The target is a sporulation protein from Clostridia.

Target sequence: MSVSERFMTAMELPGDLSCKAPIITITGPSQVQIENYKSILSYTSEKLIVVTCQGRVILQGKNLEIFHYTTWEMEIKGQILSVMLERV

Starting antibody Fv, numbered sequentially along each chain: VH: QVQLVQSGAEVKKPGSSVKVSCKASGGTFIVTSDSWVRQAPGQGLEYLGEVYLLSGYANYNKKFKGRVTITADKSTSTAYMELSSLRSEDTAVYYCARNELGYNEPASSMAYWGQGTMVTVSS VL: DVVMTQSPLSLPVTLGQPASISCRSSQSLLHDDDDSLLNWFQQRPGQSPRRLIYKASNRSSGVPDRFSGSGSGTDFTLKISRVEAEDVGVYYCMQDLHRPYTFGQGTKLEIK

Predicted starting complex, target first:
Amino acid sequence: MSVSERFMTAMELPGDLSCKAPIITITGPSQVQIENYKSILSYTSEKLIVVTCQGRVILQGKNLEIFHYTTWEMEIKGQILSVMLERV
Amino acid sequence: QVQLVQSGAEVKKPGSSVKVSCKASGGTFIVTSDSWVRQAPGQGLEYLGEVYLLSGYANYNKKFKGRVTITADKSTSTAYMELSSLRSEDTAVYYCARNELGYNEPASSMAYWGQGTMVTVSS
Amino acid sequence: DVVMTQSPLSLPVTLGQPASISCRSSQSLLHDDDDSLLNWFQQRPGQSPRRLIYKASNRSSGVPDRFSGSGSGTDFTLKISRVEAEDVGVYYCMQDLHRPYTFGQGTKLEIK
Repeated sequence: MSVSERFMTAMELPGDLSCKAPIITITGPSQVQIENYKSILSYTSEKLIVVTCQGRVILQGKNLEIFHYTTWEMEIKGQILSVMLERV
Repeated sequence: QVQLVQSGAEVKKPGSSVKVSCKASGGTFIVTSDSWVRQAPGQGLEYLGEVYLLSGYANYNKKFKGRVTITADKSTSTAYMELSSLRSEDTAVYYCARNELGYNEPASSMAYWGQGTMVTVSS
Repeated sequence: DVVMTQSPLSLPVTLGQPASISCRSSQSLLHDDDDSLLNWFQQRPGQSPRRLIYKASNRSSGVPDRFSGSGSGTDFTLKISRVEAEDVGVYYCMQDLHRPYTFGQGTKLEIK
């Protein structure tokens, strides 16, 4: 592996590393904030799947509701049973 | 497609209040919110705030703190903007605009706009 | 508040010629490496605004491909490759990264 191949690989890595990692804040059993999300894949009152640049965030619970959102952050309320990070 | 239909023009006296409605029809968005924007005659656009139709959470431009109230009735898919203590400089067209959050798409702001509601404040 | 500054404020253009509108923000609109949260709207005479571009370069559905957006961070450009008569109106940029969301002062495009 030449030095230039390591630089080209590092160039791709900086692109991946420079995507903002999701920031997930869990406040008690009732609230999750997700910053730096890209989109949603699935949304029911029992399950929310949020797509990020580093993989999926999977929320399971009861009465889950996206309470508000912007183009880059969202706040979910409900009875939060689990938060799982599923990497690509 | 989403259609946003607003209530009709209003003429108001200074010191009174006005409540403008914005009813959505069509579309199948999972989570929706509506922004409110105004435009004084011959002037540019000014953001007032927004409401999330399902949760009822509202966020306001601090310039209008205490005078603007934005609400929603999810059973009728209708958002409301109420502006109190009206002044002549509140004369403007008031627009609602739909923000989008759908499956497998990035969220985006103000994708669809209502027809506007002229509010005239005069003695 | 984030100040959005457009130039020019008045833009007379010959039919069929290109047009370019600048928008500068007082703060970076870069959210991540790929996304600057900058939107472009068109308001034809007597009509509601219509979104043309979101996230700096993404064309909204139904917007002709002669409209394009570019730029990142603080400096953005809306281009019309060939102006048509229907393009007359006022063009606004808007940022949706920092609350409150703010608009530029508008650029009036006219056919000369």

All structures and changes in binding described here are computed predictions, not measurements.

## VH Tyr57 and VL Tyr101

What happens when two tyrosines are replaced at once, in VH Y57R + VL Y101I? The mutant ranks far worse than the start, which remains the working design. Beforehand, VH Tyr57 in CDR-H2 rests against target Phe67 and His68, while VL Tyr101 in CDR-L3 only grazes target Thr70. The mutant cannot be placed reliably on the target, so its contacts are unknown, and neither mutation can be blamed alone.

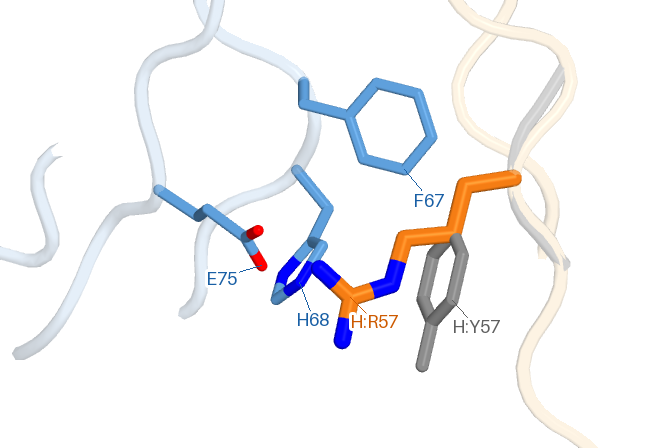
VH Y57R laid onto the earlier design's pose, with the old side chain gray, the new one orange, and target Phe67, His68 and Glu75 blue. The close-ups each come from a single predicted structure, whose polar contacts are dashed; some don't hold up in repeat predictions, and the text doesn't count them.

## VH Leu54

How does a small polar side chain fare in CDR-H2, with VH L54S? It is predicted to bind far better, and this mutant becomes the working design. Leucine hardly reaches target Glu65, whereas serine forms a hydrogen bond with it. A hydroxyl is probably a more suitable neighbour for that carboxylate than a hydrocarbon branch.

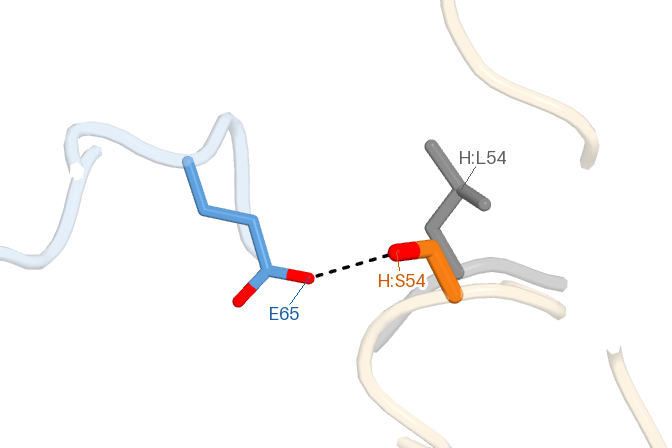
VH L54S beside target Glu65.

## VH Tyr57 alone

Can methionine stand in for an aromatic ring, in VH Y57M? The mutation is predicted to be very harmful and is dropped. Methionine still lies against target Phe67 and His68, so the local contacts do not explain the loss, although VL Asp32 also loses its hydrogen bond to the backbone of target Lys20. A flat, rigid ring may fit these aromatic neighbours better than a flexible chain.

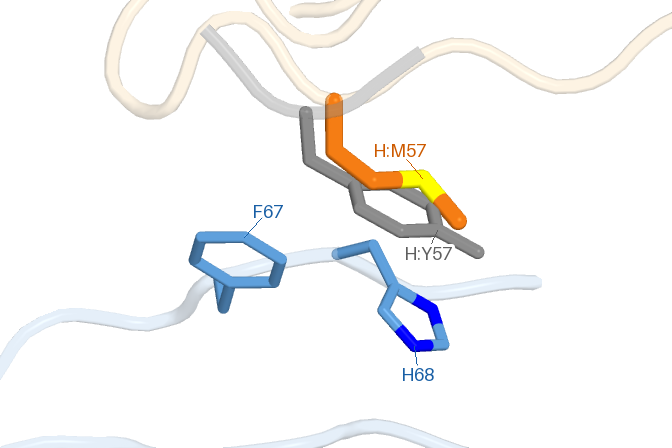
VH Y57M with target Phe67 and His68.

## VL His31

Does an amide do the work of an imidazole in CDR-L1, with VL H31N? This mutant is far inferior by the score, so histidine stays. Asparagine keeps the backbone hydrogen bond to target Lys20 and the contact with target Trp72, but lacks histidine's hydrogen bond to target Asn36, perhaps because it is shorter. The bond from VL Asp32 to the target Lys20 backbone also disappears.

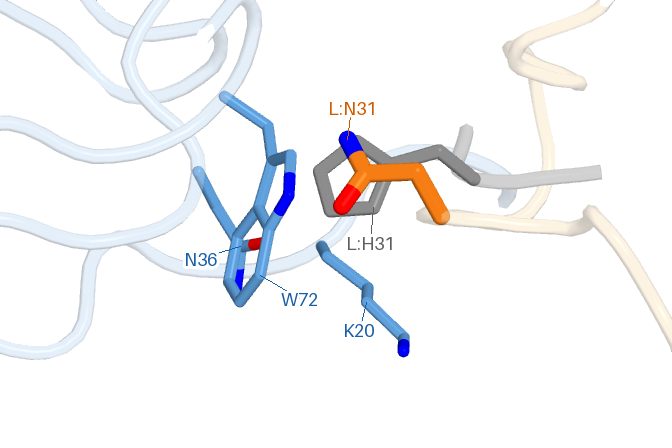
VL H31N among target Lys20, Asn36 and Trp72.

## VH Tyr103

What does an acid do in CDR-H3, with VH Y103D? The mutant is predicted to bind far worse and is set aside. Tyrosine lies along the target strand from Ile40 to Tyr43 and hydrogen-bonds to the backbone of Tyr43. Aspartate merely brushes target Ile40 and Leu41, and seems too short and polar to cover the strand. Other contacts rearrange, with VH Leu101 and VH Ala107 reaching target Tyr37, but this does not compensate.

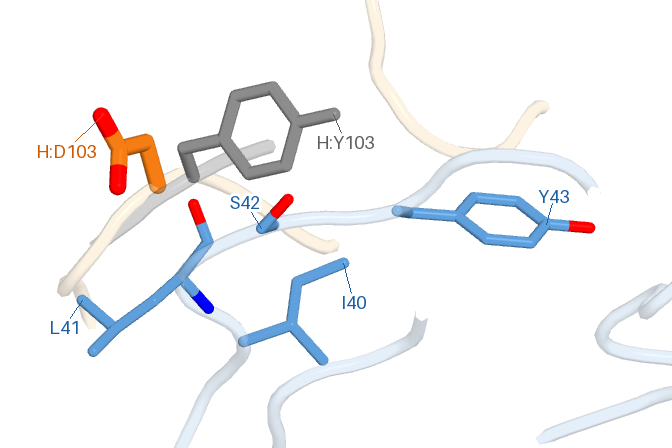
VH Y103D with target Ile40, Leu41, Ser42 and Tyr43.

## VH Ala107

What if CDR-H3 gains a ring, through VH A107F? It ranks worse, and alanine is kept. Alanine touches target Tyr69, and phenylalanine extends that contact to target Thr70 and Thr71. Elsewhere VH Leu101 gains target Tyr37, but VH Ile30 leaves target Ile40 and VL Asp32 loses its bond to the target Lys20 backbone. The added bulk may unsettle the surrounding fit.

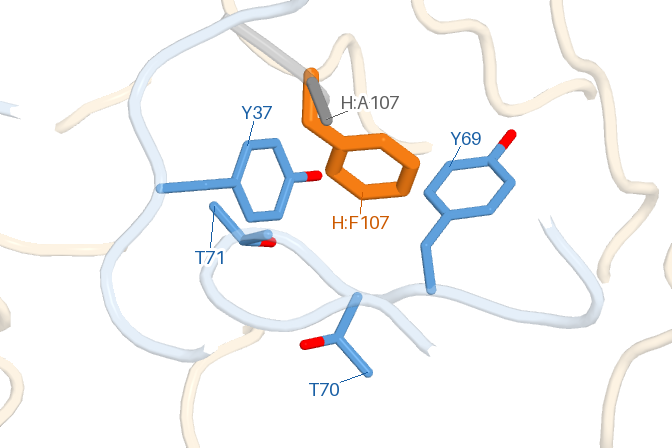
VH A107F with target Tyr37, Tyr69, Thr70 and Thr71.

## A tyrosine at VL 31

Would a larger ring suit CDR-L1, as in VL H31Y? The mutation is predicted to be harmful and is not kept. Tyrosine preserves the contacts with target Lys20 and Trp72 and adds a hydrogen bond to the backbone of target Tyr37, but it leans on target Asn36 without bonding to it. Asparagine also loses that bond, which suggests that it matters. Tyrosine's extra contacts may be why its penalty is milder.

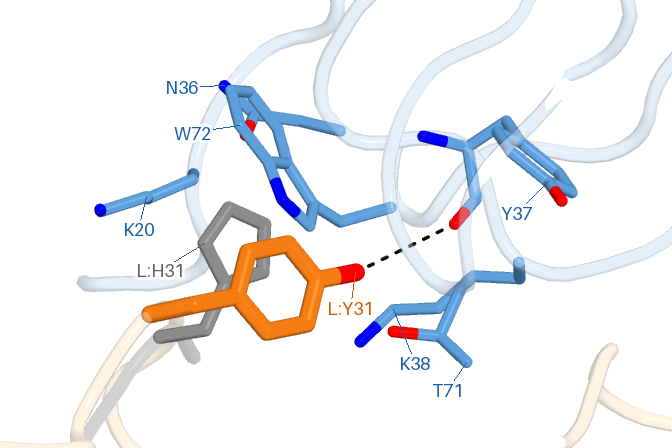
VL H31Y near target Lys20, Asn36, Tyr37 and Trp72.

## An amide at VH 107

How does a polar replacement for alanine compare, in VH A107N? It ranks far worse than the working design, which stays unchanged. Asparagine hydrogen-bonds to target Tyr37 and meets target Thr71, but gives up target Tyr69. VL Leu37 also parts from target Thr71, and VL Asp32 loses its bond to the target Lys20 backbone. Together with phenylalanine, this suggests that the position suits a small side chain.

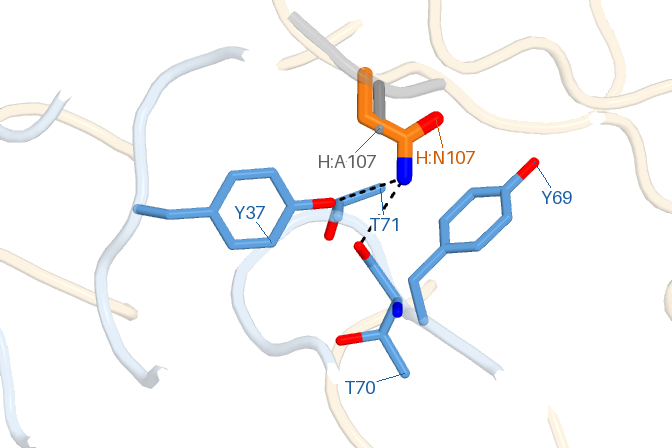
VH A107N with target Tyr37, Tyr69, Thr70 and Thr71.

## VH Tyr52

What follows from removing a hydroxyl in CDR-H2, with VH Y52F? The mutant is superior by the score, and the mutation joins VH L54S in the working design. The ring still sits against target His68 and Tyr69, although the hydrogen bond to the Tyr69 backbone is gone, as is the one from the VH Ser55 backbone to target Glu65. These contacts do not explain the gain. Possibly the hydroxyl's bond does not repay the cost of taking it out of water.

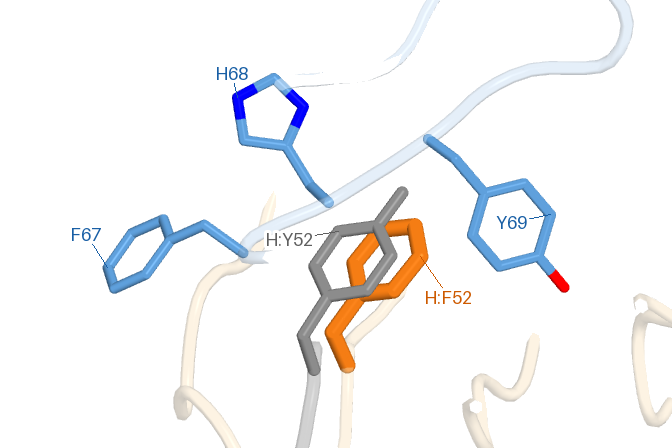
VH Y52F beside target Phe67, His68 and Tyr69.

## VH Val31

How does CDR-H1 respond to a charge, in VH V31E? Binding is predicted to be far worse, so valine remains. Valine nestles among target Tyr43, Ile66 and Tyr69, while glutamate only skims Tyr69. The binder shifts, VH Ser33 loses its hydrogen bond to target Tyr69, and VH Tyr103 lets go of target Tyr43. This largely hydrophobic patch probably accommodates a carboxylate poorly.

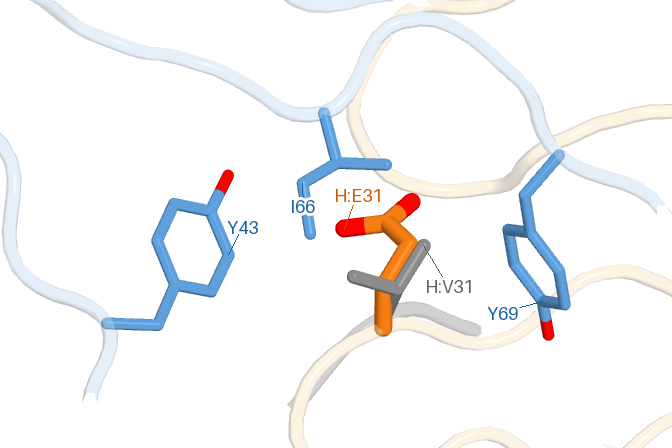
VH V31E with target Tyr43, Ile66 and Tyr69.

## VL Asp33

Does lengthening an acid in CDR-L1 matter, with VL D33E? The mutant ranks about the same and is not adopted. Aspartate has only a glancing contact with target Ser18. Glutamate settles against target Ser18 and Cys19 and hydrogen-bonds to the Cys19 backbone. The cost of ordering a longer side chain may offset what it gains on this target loop.

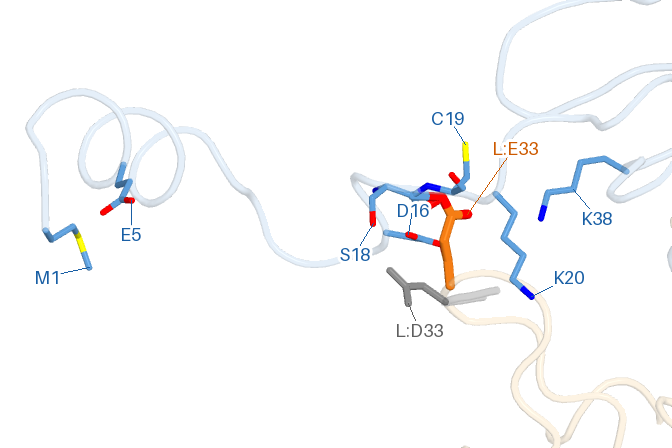
VL D33E near target Ser18, Cys19, Lys20 and Lys38.

## VH Asn99

What comes of an aromatic residue near the base of CDR-H3, in VH N99F? The mutation is predicted to be very harmful and is discarded. Asparagine scarcely meets target Tyr69, whereas phenylalanine presses on target Tyr69, Thr70 and Thr71 and bonds to Tyr69 through its backbone. Further backbone bonds form nearby, but VH Tyr103 loses its packing against target Tyr43, and target Tyr69 loses both VH Ala107 and the side-chain bond from VH Ser33. The ring appears to win its place by displacing its neighbours.

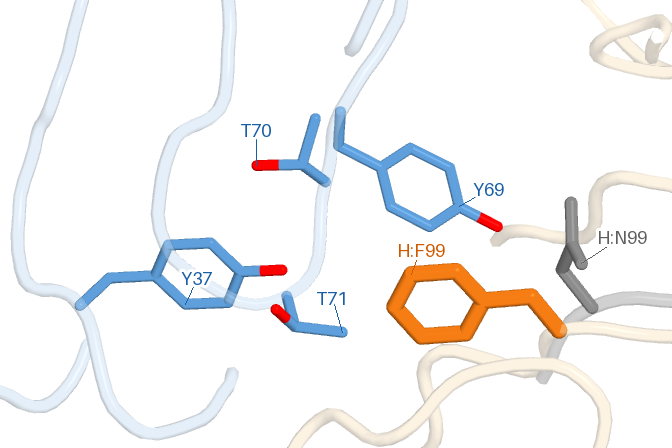
VH N99F with target Tyr37, Tyr69, Thr70 and Thr71.

## A tryptophan at VH 31

Is a large hydrophobic side chain a match for this CDR-H1 position, in VH V31W? The mutant is far inferior by the score, and valine again stays. Tryptophan keeps target Tyr43 and makes a backbone hydrogen bond to target Tyr69, but loses valine's packing against target Ile66 and Tyr69. Among other rearrangements, VH Ile30 leaves target Ile40 and VH Ala107 leaves target Tyr69. Taken with glutamate, this suggests a need for something both compact and nonpolar.

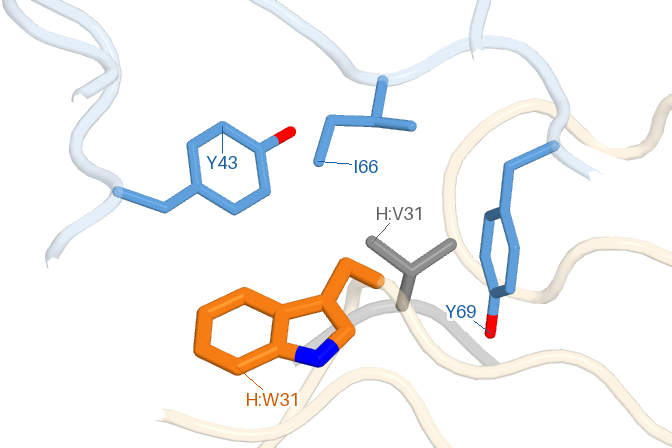
VH V31W with target Tyr43, Ile66 and Tyr69.

## VH Gly102 and VH Ser109

What is the effect of a paired change in CDR-H3, VH G102R + VH S109P? The mutant is predicted to bind better, and both mutations enter the working design. Before and after, VH position 102 only grazes target Ile40, and VH position 109 does the same to target Thr71. Elsewhere VH Ser55 regains its backbone bond to target Glu65 and VL Asp33 meets target Cys19, while VL Leu37 leaves target Thr71. Replacing glycine and introducing proline both restrict a backbone, so the loop may be steadier, but neither mutation can be credited alone.

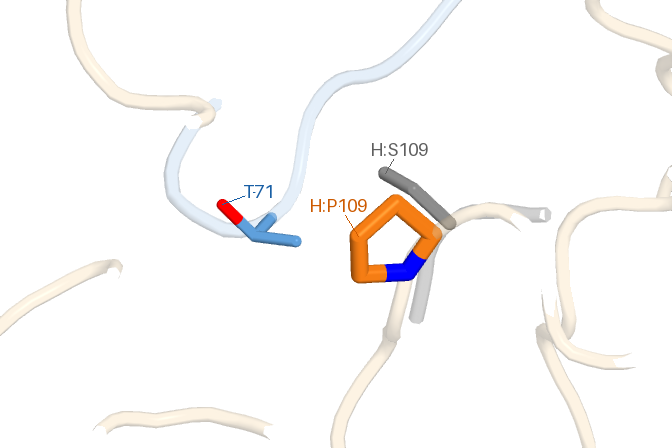
VH S109P beside target Thr71.

## VH Phe52 and VH Ala107

How does the design fare with glycine in CDR-H2 and an acid in CDR-H3, VH F52G + VH A107D? It ranks far worse, and neither mutation is kept. Phenylalanine covers target His68 and Tyr69, while glycine makes no lasting contact. Aspartate retains alanine's contact with target Tyr69 and adds target Thr71, and VH Val31 and VH Ser33 gain backbone bonds to that tyrosine. The missing ring, the new charge or both could be responsible.

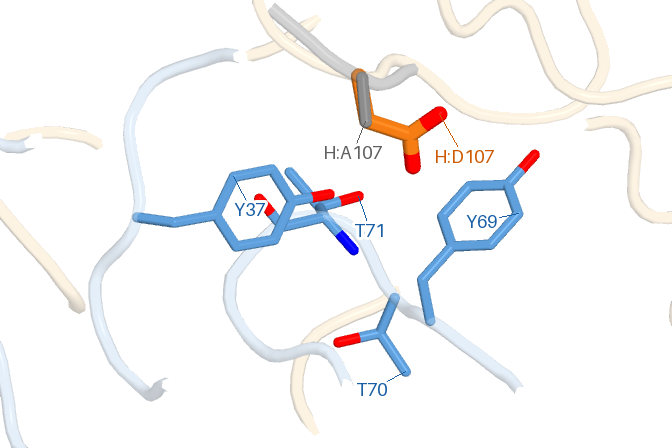
VH A107D with target Tyr37, Tyr69, Thr70 and Thr71.

## VL Asp33 revisited

Does VL D33E behave differently now that CDR-H3 has changed? It is predicted to be harmless but no help, so aspartate stays. In this background, aspartate touches target Cys19 and forms a salt bridge with target Lys38, and glutamate exchanges both for a contact with target Ser18. The position seems to tolerate either acid, even as its partners vary.

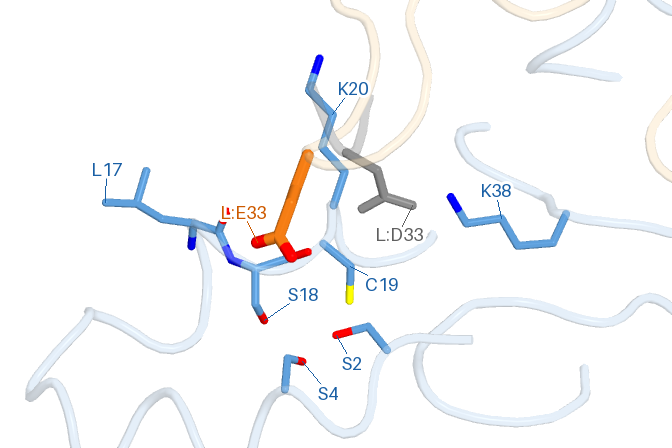
VL D33E with target Ser18, Cys19, Lys20 and Lys38.

## The resulting design

The best design overall carries VH Y52F + VH L54S + VH G102R + VH S109P, with VL unchanged, and is predicted to bind far better than the start. Its interface is modelled with confidence.

Final sequence: VH: QVQLVQSGAEVKKPGSSVKVSCKASGGTFIVTSDSWVRQAPGQGLEYLGEVFLSSGYANYNKKFKGRVTITADKSTSTAYMELSSLRSEDTAVYYCARNELRYNEPASPMAYWGQGTMVTVSS VL: DVVMTQSPLSLPVTLGQPASISCRSSQSLLHDDDDSLLNWFQQRPGQSPRRLIYKASNRSSGVPDRFSGSGSGTDFTLKISRVEAEDVGVYYCMQDLHRPYTFGQGTKLEIK

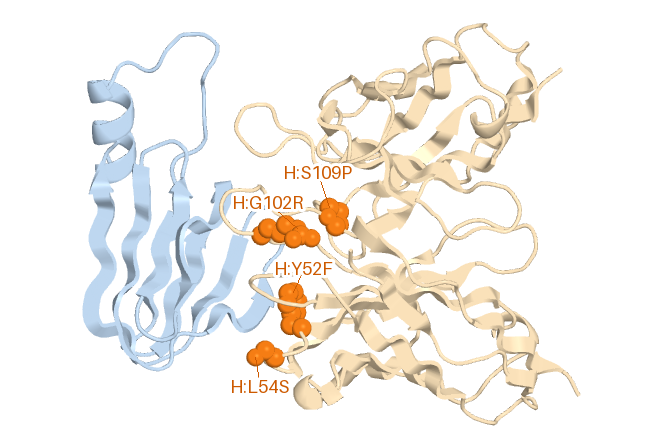
The whole final complex, with the target pale blue, the binder pale orange and the side chains that differ from the start as orange spheres.

## What this target wants

Along the target strand from Glu65 to Tyr69, the predictions favor aromatic rings at VH 52 and VH 57, with phenylalanine preferred to tyrosine at VH 52, and a small hydrogen-bonding side chain at VH 54 facing Glu65. They favor a compact hydrophobic residue at VH 31, among target Tyr43, Ile66 and Tyr69, and tyrosine at VH 103 to cover the target strand from Ile40 to Tyr43. Elsewhere in CDR-H3, alanine is preferred at VH 107, and VH Arg102 and VH Pro109 are favored as a pair.

In VL, the predictions favor histidine at position 31, bonded to target Asn36 and resting against target Trp72. VL Asp32, VL Asp33 and VL Asp35 pair with target Lys38 in the final model, though glutamate ranks about as well at VL 33.

The changes to avoid, by these predictions, are acids at VH 31 and VH 103, loss of the ring at VH 57, and added bulk at VH 31, VH 99 and VH 107 around target Tyr69. New contacts in that region tend to come at the expense of existing ones.